Interviewer: What chemical problem does this site on 2-iminobutanoate/2-iminopropanoate deaminase pose for a nanobody?

Designer: It is mostly loops, with acidic side chains scattered among valines, prolines and other nonpolar residues. A binder has to cover greasy surface without leaving carboxylates buried and unpaired. Every structure and binding outcome here is a computational prediction, not a measurement.

Interviewer: The target sequence is: MFEVIDTGADPSDVPVSEAVRAGGLFWSVHVSEDPVTGEPVFGDIETQARRTLQNLEIAIRAAGGSLANVVQMQVFLTERADAPGMNRIYTEFFREPYPVRATVVVKELITPGLRIEVLAHAVLDSA

The starting nanobody is: EVQLVESGGGLVQPGGSLRLSCVGSGRNISSYSMGWYRQAPGQEPEFLARIRTNGKIYYADSVKGRFTISRDLAKSTVYLQMDYLKPEDTAVYYCNARLSPFSFWAWGQGTQVTVSS

Numbering is sequential along each chain, with no antibody scheme. How do the two meet?

Designer: Target D10 pairs with binder R52, K56 and Y58 in CDR2. Target E39 is surrounded by binder Y37, F47, R50 and R98. In CDR3, F102 lies against target V16, F104 against target I110, and W105 against target P40 and T111. This design is our initial reference, the running best on which each trial builds.

Interviewer: What happens with R50N+R52K+T53N?

Designer: Computed binding goes down. In the reference, R50 forms a salt bridge with target E39 and R52 with target D10, while T53 has no steady contact. Asparagine lacks arginine's charge and lysine its broad hydrogen-bonding group, which may weaken both pairings, but the variant has no reliable pose to inspect.

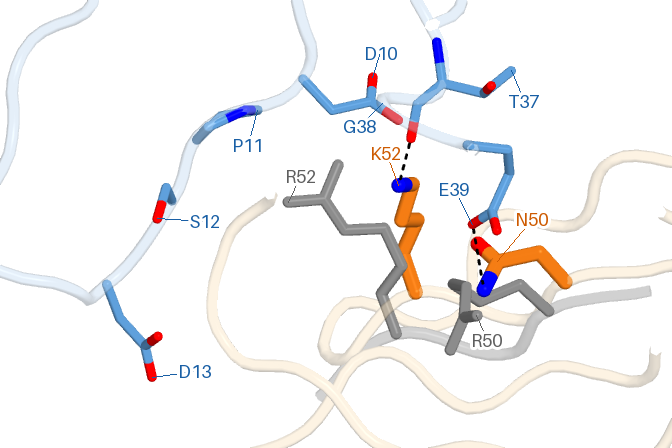
R52K and R50N near target D10 and E39, with old side chains gray, new ones orange and target residues blue. Dashes in these pictures mark polar contacts in a single prediction; the discussion ignores those that don't recur across predictions.

Interviewer: And R52T alone?

Designer: It is a poorer predicted binder, and its placement is uncertain. This trial isolates position 52. Threonine is short and neutral, so it probably cannot reproduce arginine's packing and charge pairing with target D10.

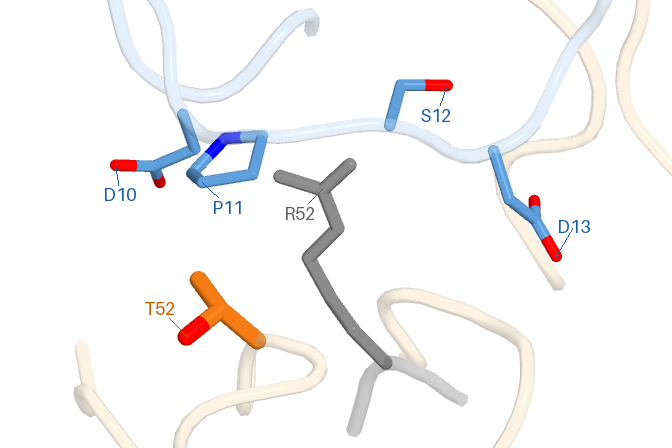
R52T beside target D10 through D13.

Interviewer: How does R52V+P101F+F102I fare?

Designer: Computed binding is about unchanged. The pose shifts, V52 and I102 have no steady contacts, and binder W105 loses its hydrogen bond to target T111. However, where P101 only grazed target E33, F101 rests against target D13 and P15, with a backbone hydrogen bond to D13. Those gains may offset the losses. The reference stays.

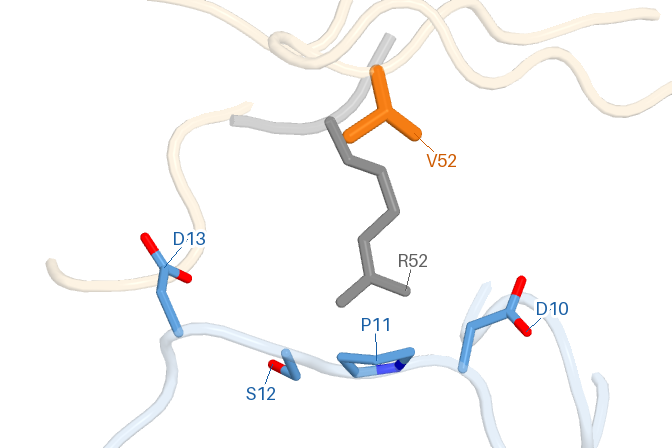
R52V with target D10, P11, S12 and D13.

Interviewer: What about R50H+P101S+S103E?

Designer: That gives a poorer predicted binder, with no dependable pose. Histidine is mostly neutral, an unlikely substitute in R50's salt bridge to target E39. Binder P101 and S103 made only slight contact, but E103 brings negative charge toward an acidic site. Either change in charge could matter.

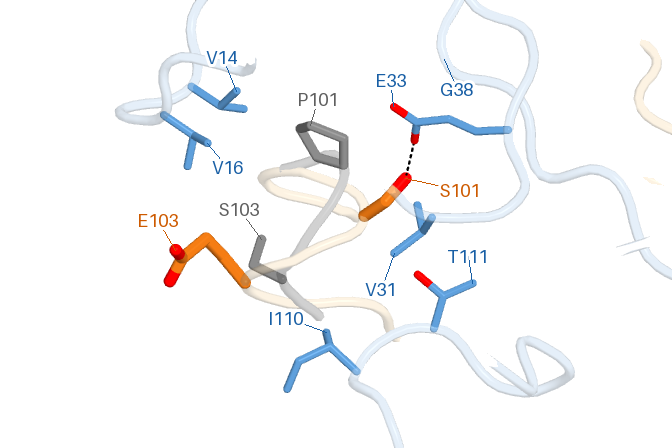
P101S and S103E near target E33, I110 and T111.

Interviewer: What does S103V do?

Designer: Computed binding holds level. Serine brushed target I110 and T111, and valine finds no lasting partner, so little seems at stake in this pose.

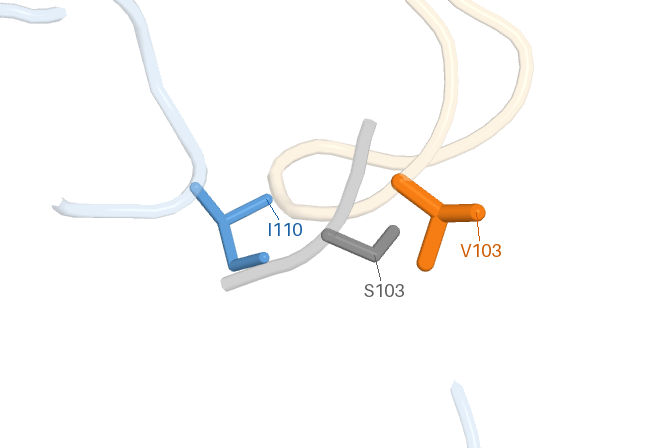
S103V beside target I110.

Interviewer: And S100N?

Designer: The prediction is much the same. Serine lightly touched target D13, V14 and V16. The longer asparagine settles against D13, without evident benefit.

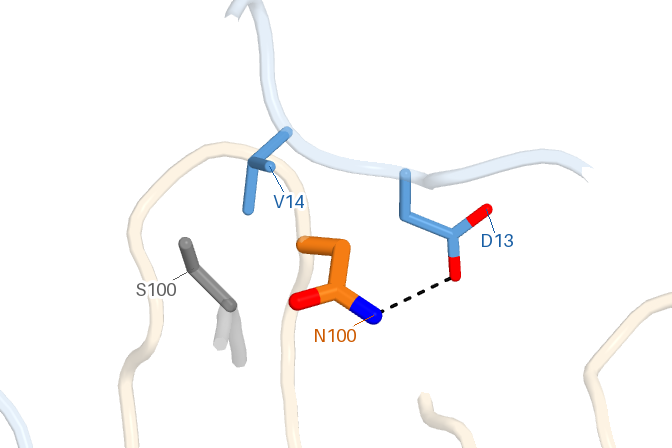
S100N near target D13 and V14, with the old binder laid onto the new pose.

Interviewer: What comes of P101R?

Designer: Computed binding stays about where it was. Arginine turns proline's glancing contact into salt bridges with target E18 and E33. The contacts don't explain the lack of gain, though stripping water from charged groups can cost as much as pairing them returns.

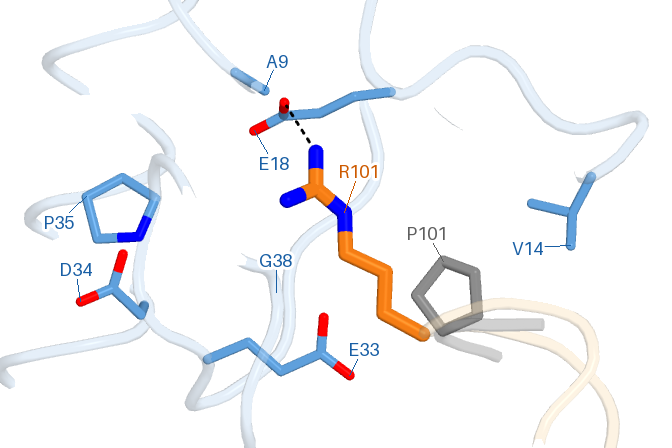
P101R with target E18, E33 and neighbouring residues.

Interviewer: How about Y58Q?

Designer: This replacement makes a poorer predicted binder. Tyrosine hydrogen-bonded to target D10 and lay against target T37. Glutamine can also hydrogen-bond, so the ring's reach and flat surface may be what is missing, although the new pose is unresolved.

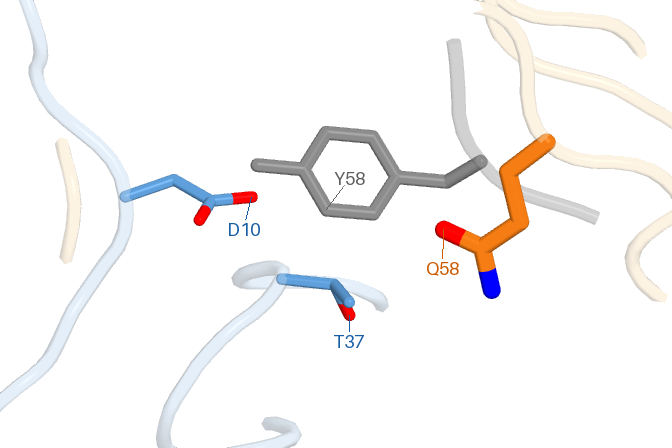
Y58Q beside target D10 and T37.

Interviewer: What is the result of S33T+T53S+F102G?

Designer: Computed binding goes down sharply, and no trustworthy pose emerges. Binder S33 scarcely reached target D13 and T53 had no stable partner, whereas F102 covered target V16. Glycine removes that ring and loosens CDR3, making it a plausible suspect, but the trial doesn't isolate it.

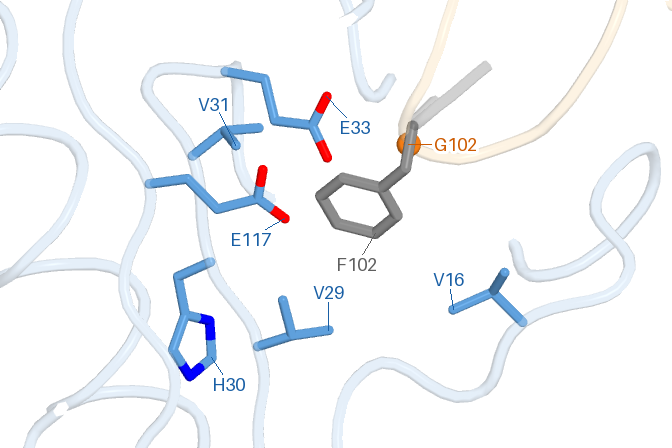
F102G near target V16, V29 and V31, with the variant laid onto the earlier design's pose.

Interviewer: And R52F+T53Y+S100Y?

Designer: The variant is a poorer predicted binder. It gives up the charge facing target D10 and puts large rings where binder T53 and S100 had little or no contact. Lost pairing or crowding could be responsible; the pose is too uncertain to tell.

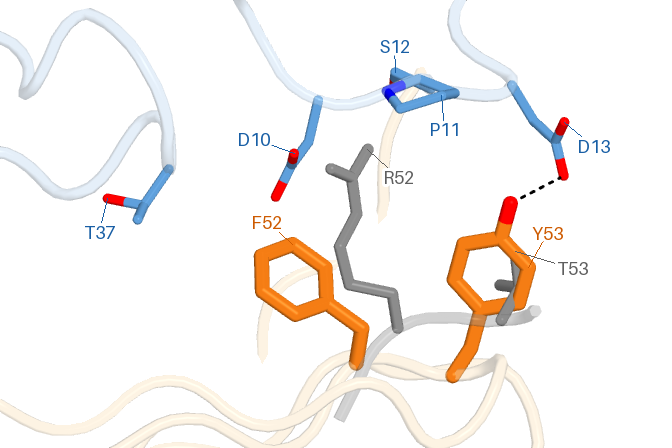
R52F and T53Y near target D10, D13 and T37.

Interviewer: Where does R52F+T53W+Y58E land?

Designer: It is a far poorer predicted binder, without a settled pose. Binder R52 and Y58 both engaged target D10. Now one is nonpolar and the other acidic, so attraction may have turned into repulsion. The tryptophan's share is unknown.

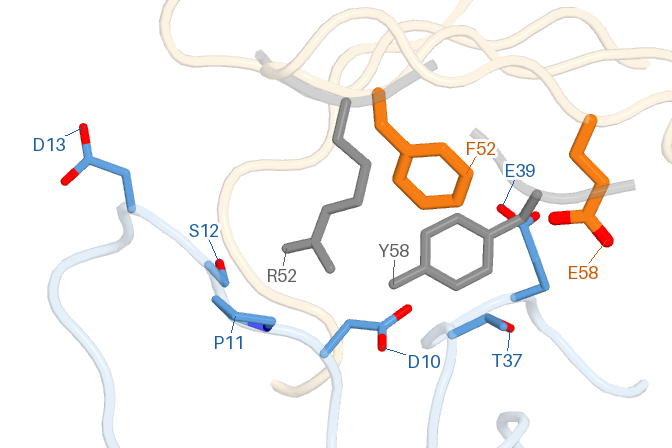
R52F and Y58E with target D10, T37 and E39.

Interviewer: What about R52K+K56R+P101R?

Designer: There is no real change in computed binding. K52 loses the bridge to target D10 and just grazes target T37, while R56 keeps the D10 bridge that K56 made. R101 again pairs with target E18 and E33. The new arginines may compensate for position 52, but none of these replacements is kept.

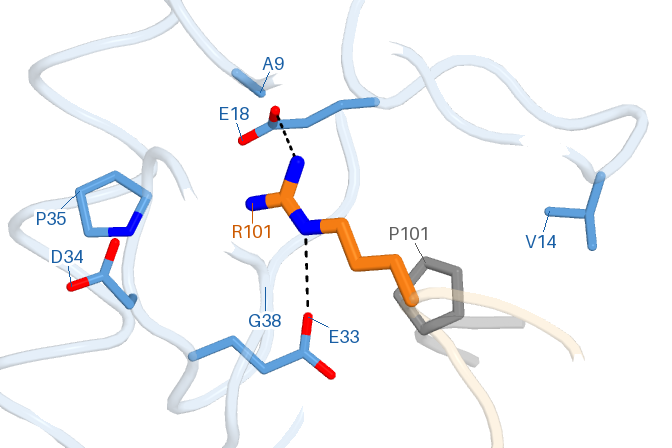
P101R near target E18, E33 and G38.

Interviewer: And R52H+S100L+S103H?

Designer: Computed binding goes down. Two lightly engaged serines become bulkier, and the arginine paired with target D10 becomes a mostly uncharged ring. That fits the R52T result, though no reliable pose supports the inference.

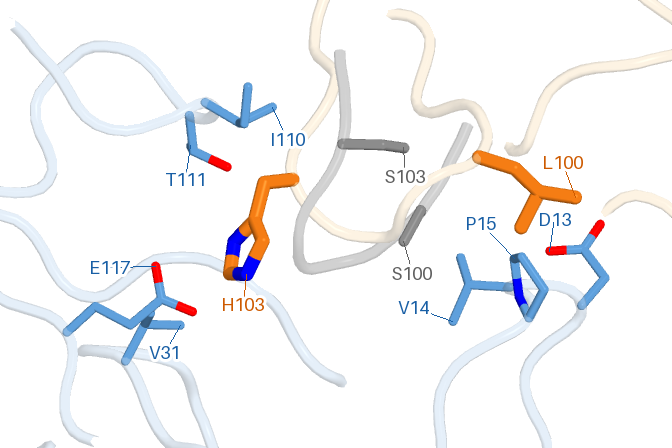
S103H and S100L near target D13, V14, I110 and T111.

Interviewer: How does R50S+R52F+S100A compare?

Designer: It is a much poorer predicted binder and cannot be placed with confidence. Neither serine nor phenylalanine can form the arginines' salt bridges to target E39 and D10. Losing both plausibly matters more than trimming S100, though the effects aren't separated.

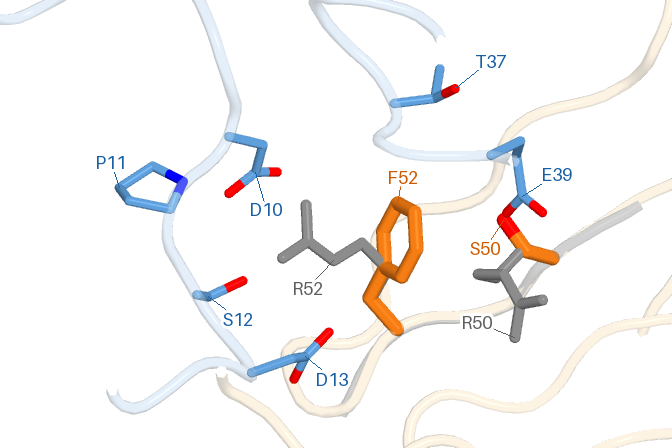
R52F and R50S near target D10 and E39, with the variant laid onto the earlier design's pose.

Interviewer: What happens with W105F?

Designer: Computed binding goes up by a large margin, and this becomes the reference. Phenylalanine gives up tryptophan's hydrogen bond to target T111, but still lies against target P40 and T111 and adds P112. Elsewhere, binder Y58 gains hydrogen bonds to target E39 and the backbone of target T37, and now packs against E39 while binder R50 ceases to. The smaller ring may let the whole nanobody seat more snugly.

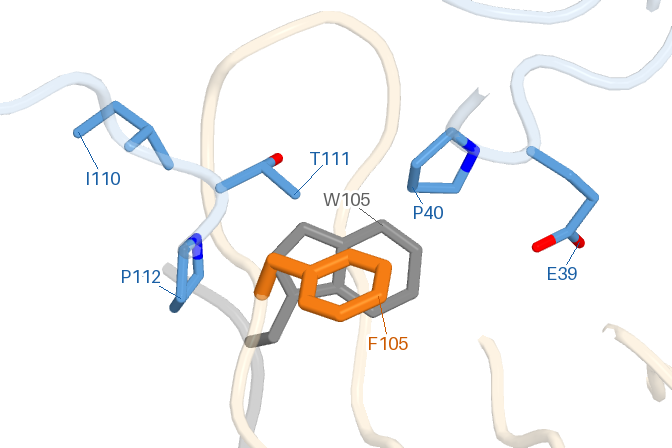
W105F among target P40, T111 and P112.

Interviewer: From that reference, what does R52K+L99I+F104D do?

Designer: Computed binding drops steeply. In this reference, R52 bridges target D10 and D13 and hydrogen-bonds to the backbone of target P11; lysine hardly reaches D10. I99 loses leucine's contact with target D13 and V14, and binder Y58 loses its recent gains. Position 104 only skims target I110 either way, though aspartate's charge may be unwelcome here.

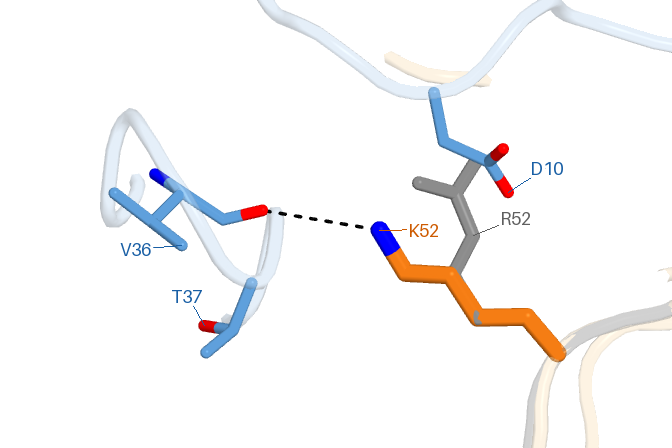
R52K near target D10, V36 and T37, with the old binder laid onto the new pose.

Interviewer: And P101V?

Designer: It is a poorer predicted binder. The reference's proline rests on target S12 and V16, whereas valine merely brushes target D13 and P15. Binder S100 loses backbone hydrogen bonds to target S12 and D13, and binder L99 comes away from D13. Proline's rigidity may support that particular loop arrangement.

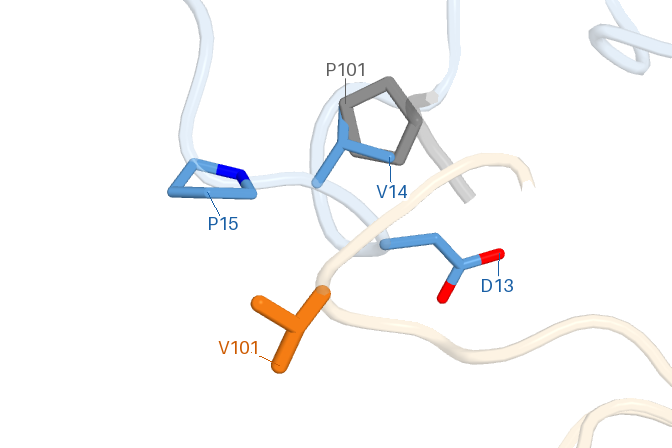
P101V near target D13, V14 and P15, with the old binder laid onto the new pose.

Interviewer: What about L99K+P101V+S103V?

Designer: This is a better predicted binder and becomes the reference. V101 leaves proline's site for target V31, E33 and P40, with a backbone hydrogen bond to target T111. V103 covers target V14 and V16, where serine met only V14. Binder F102 gains target E18 and E117, and binder S100 trades its hydrogen bonds to target S12 and D13 for contact with V14. K99 has only faint contact where leucine packed.

P101V alone lowered computed binding, and S103V was neutral in the starting design, so the replacements probably cooperate to reseat CDR3. None can take the credit individually.

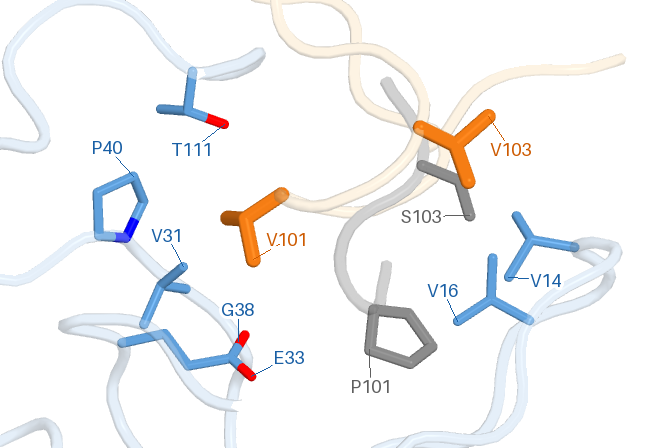
P101V and S103V near target V14, V16, V31 and P40, with the old binder laid onto the new pose.

Interviewer: Which design is best overall?

Designer: The one carrying L99K+P101V+S103V+W105F, a far better predicted binder than the start, with a confidently modelled interface. Its sequence is: EVQLVESGGGLVQPGGSLRLSCVGSGRNISSYSMGWYRQAPGQEPEFLARIRTNGKIYYADSVKGRFTISRDLAKSTVYLQMDYLKPEDTAVYYCNARKSVFVFFAWGQGTQVTVSS

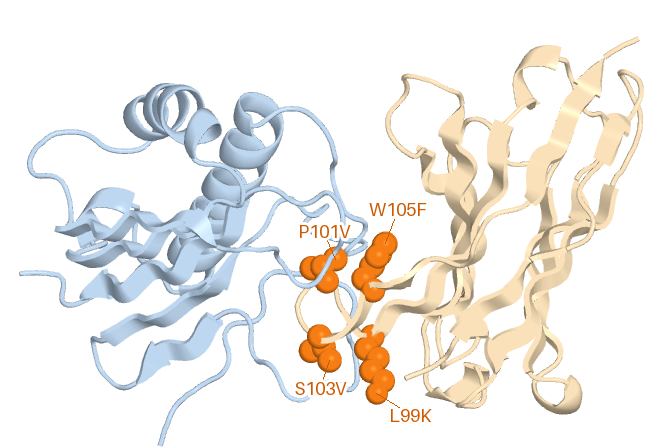
The whole final complex, with the target pale blue, the binder pale orange and side chains that differ from the start as orange spheres.

Interviewer: So what does this target want from a binder?

Designer: The predictions favor arginines at binder positions 50, 52 and 98 facing target D10 and E39, and tyrosine at 58 to pack and hydrogen-bond at target T37 and E39. Framework Y37 and F47 also meet E39, while framework E44 and P45 cover target F42. Those framework residues and R98 are never varied, so their roles rest on contacts alone.

For the nonpolar surface, the predictions favor phenylalanine over tryptophan at binder 105, against target P40 and T111. They also favor a ring at 102 beside target V29, H30 and V31, and compact valines at 101 and 103 when introduced together with K99.

They disfavor removing CDR2's arginines without compensating contacts, and replacing its Y58 with glutamine. Combinations that add acidic residues or put glycine at 102 also lower computed binding. Extra salt bridges alone need not raise it, and CDR3 replacements are best judged together with their neighbours.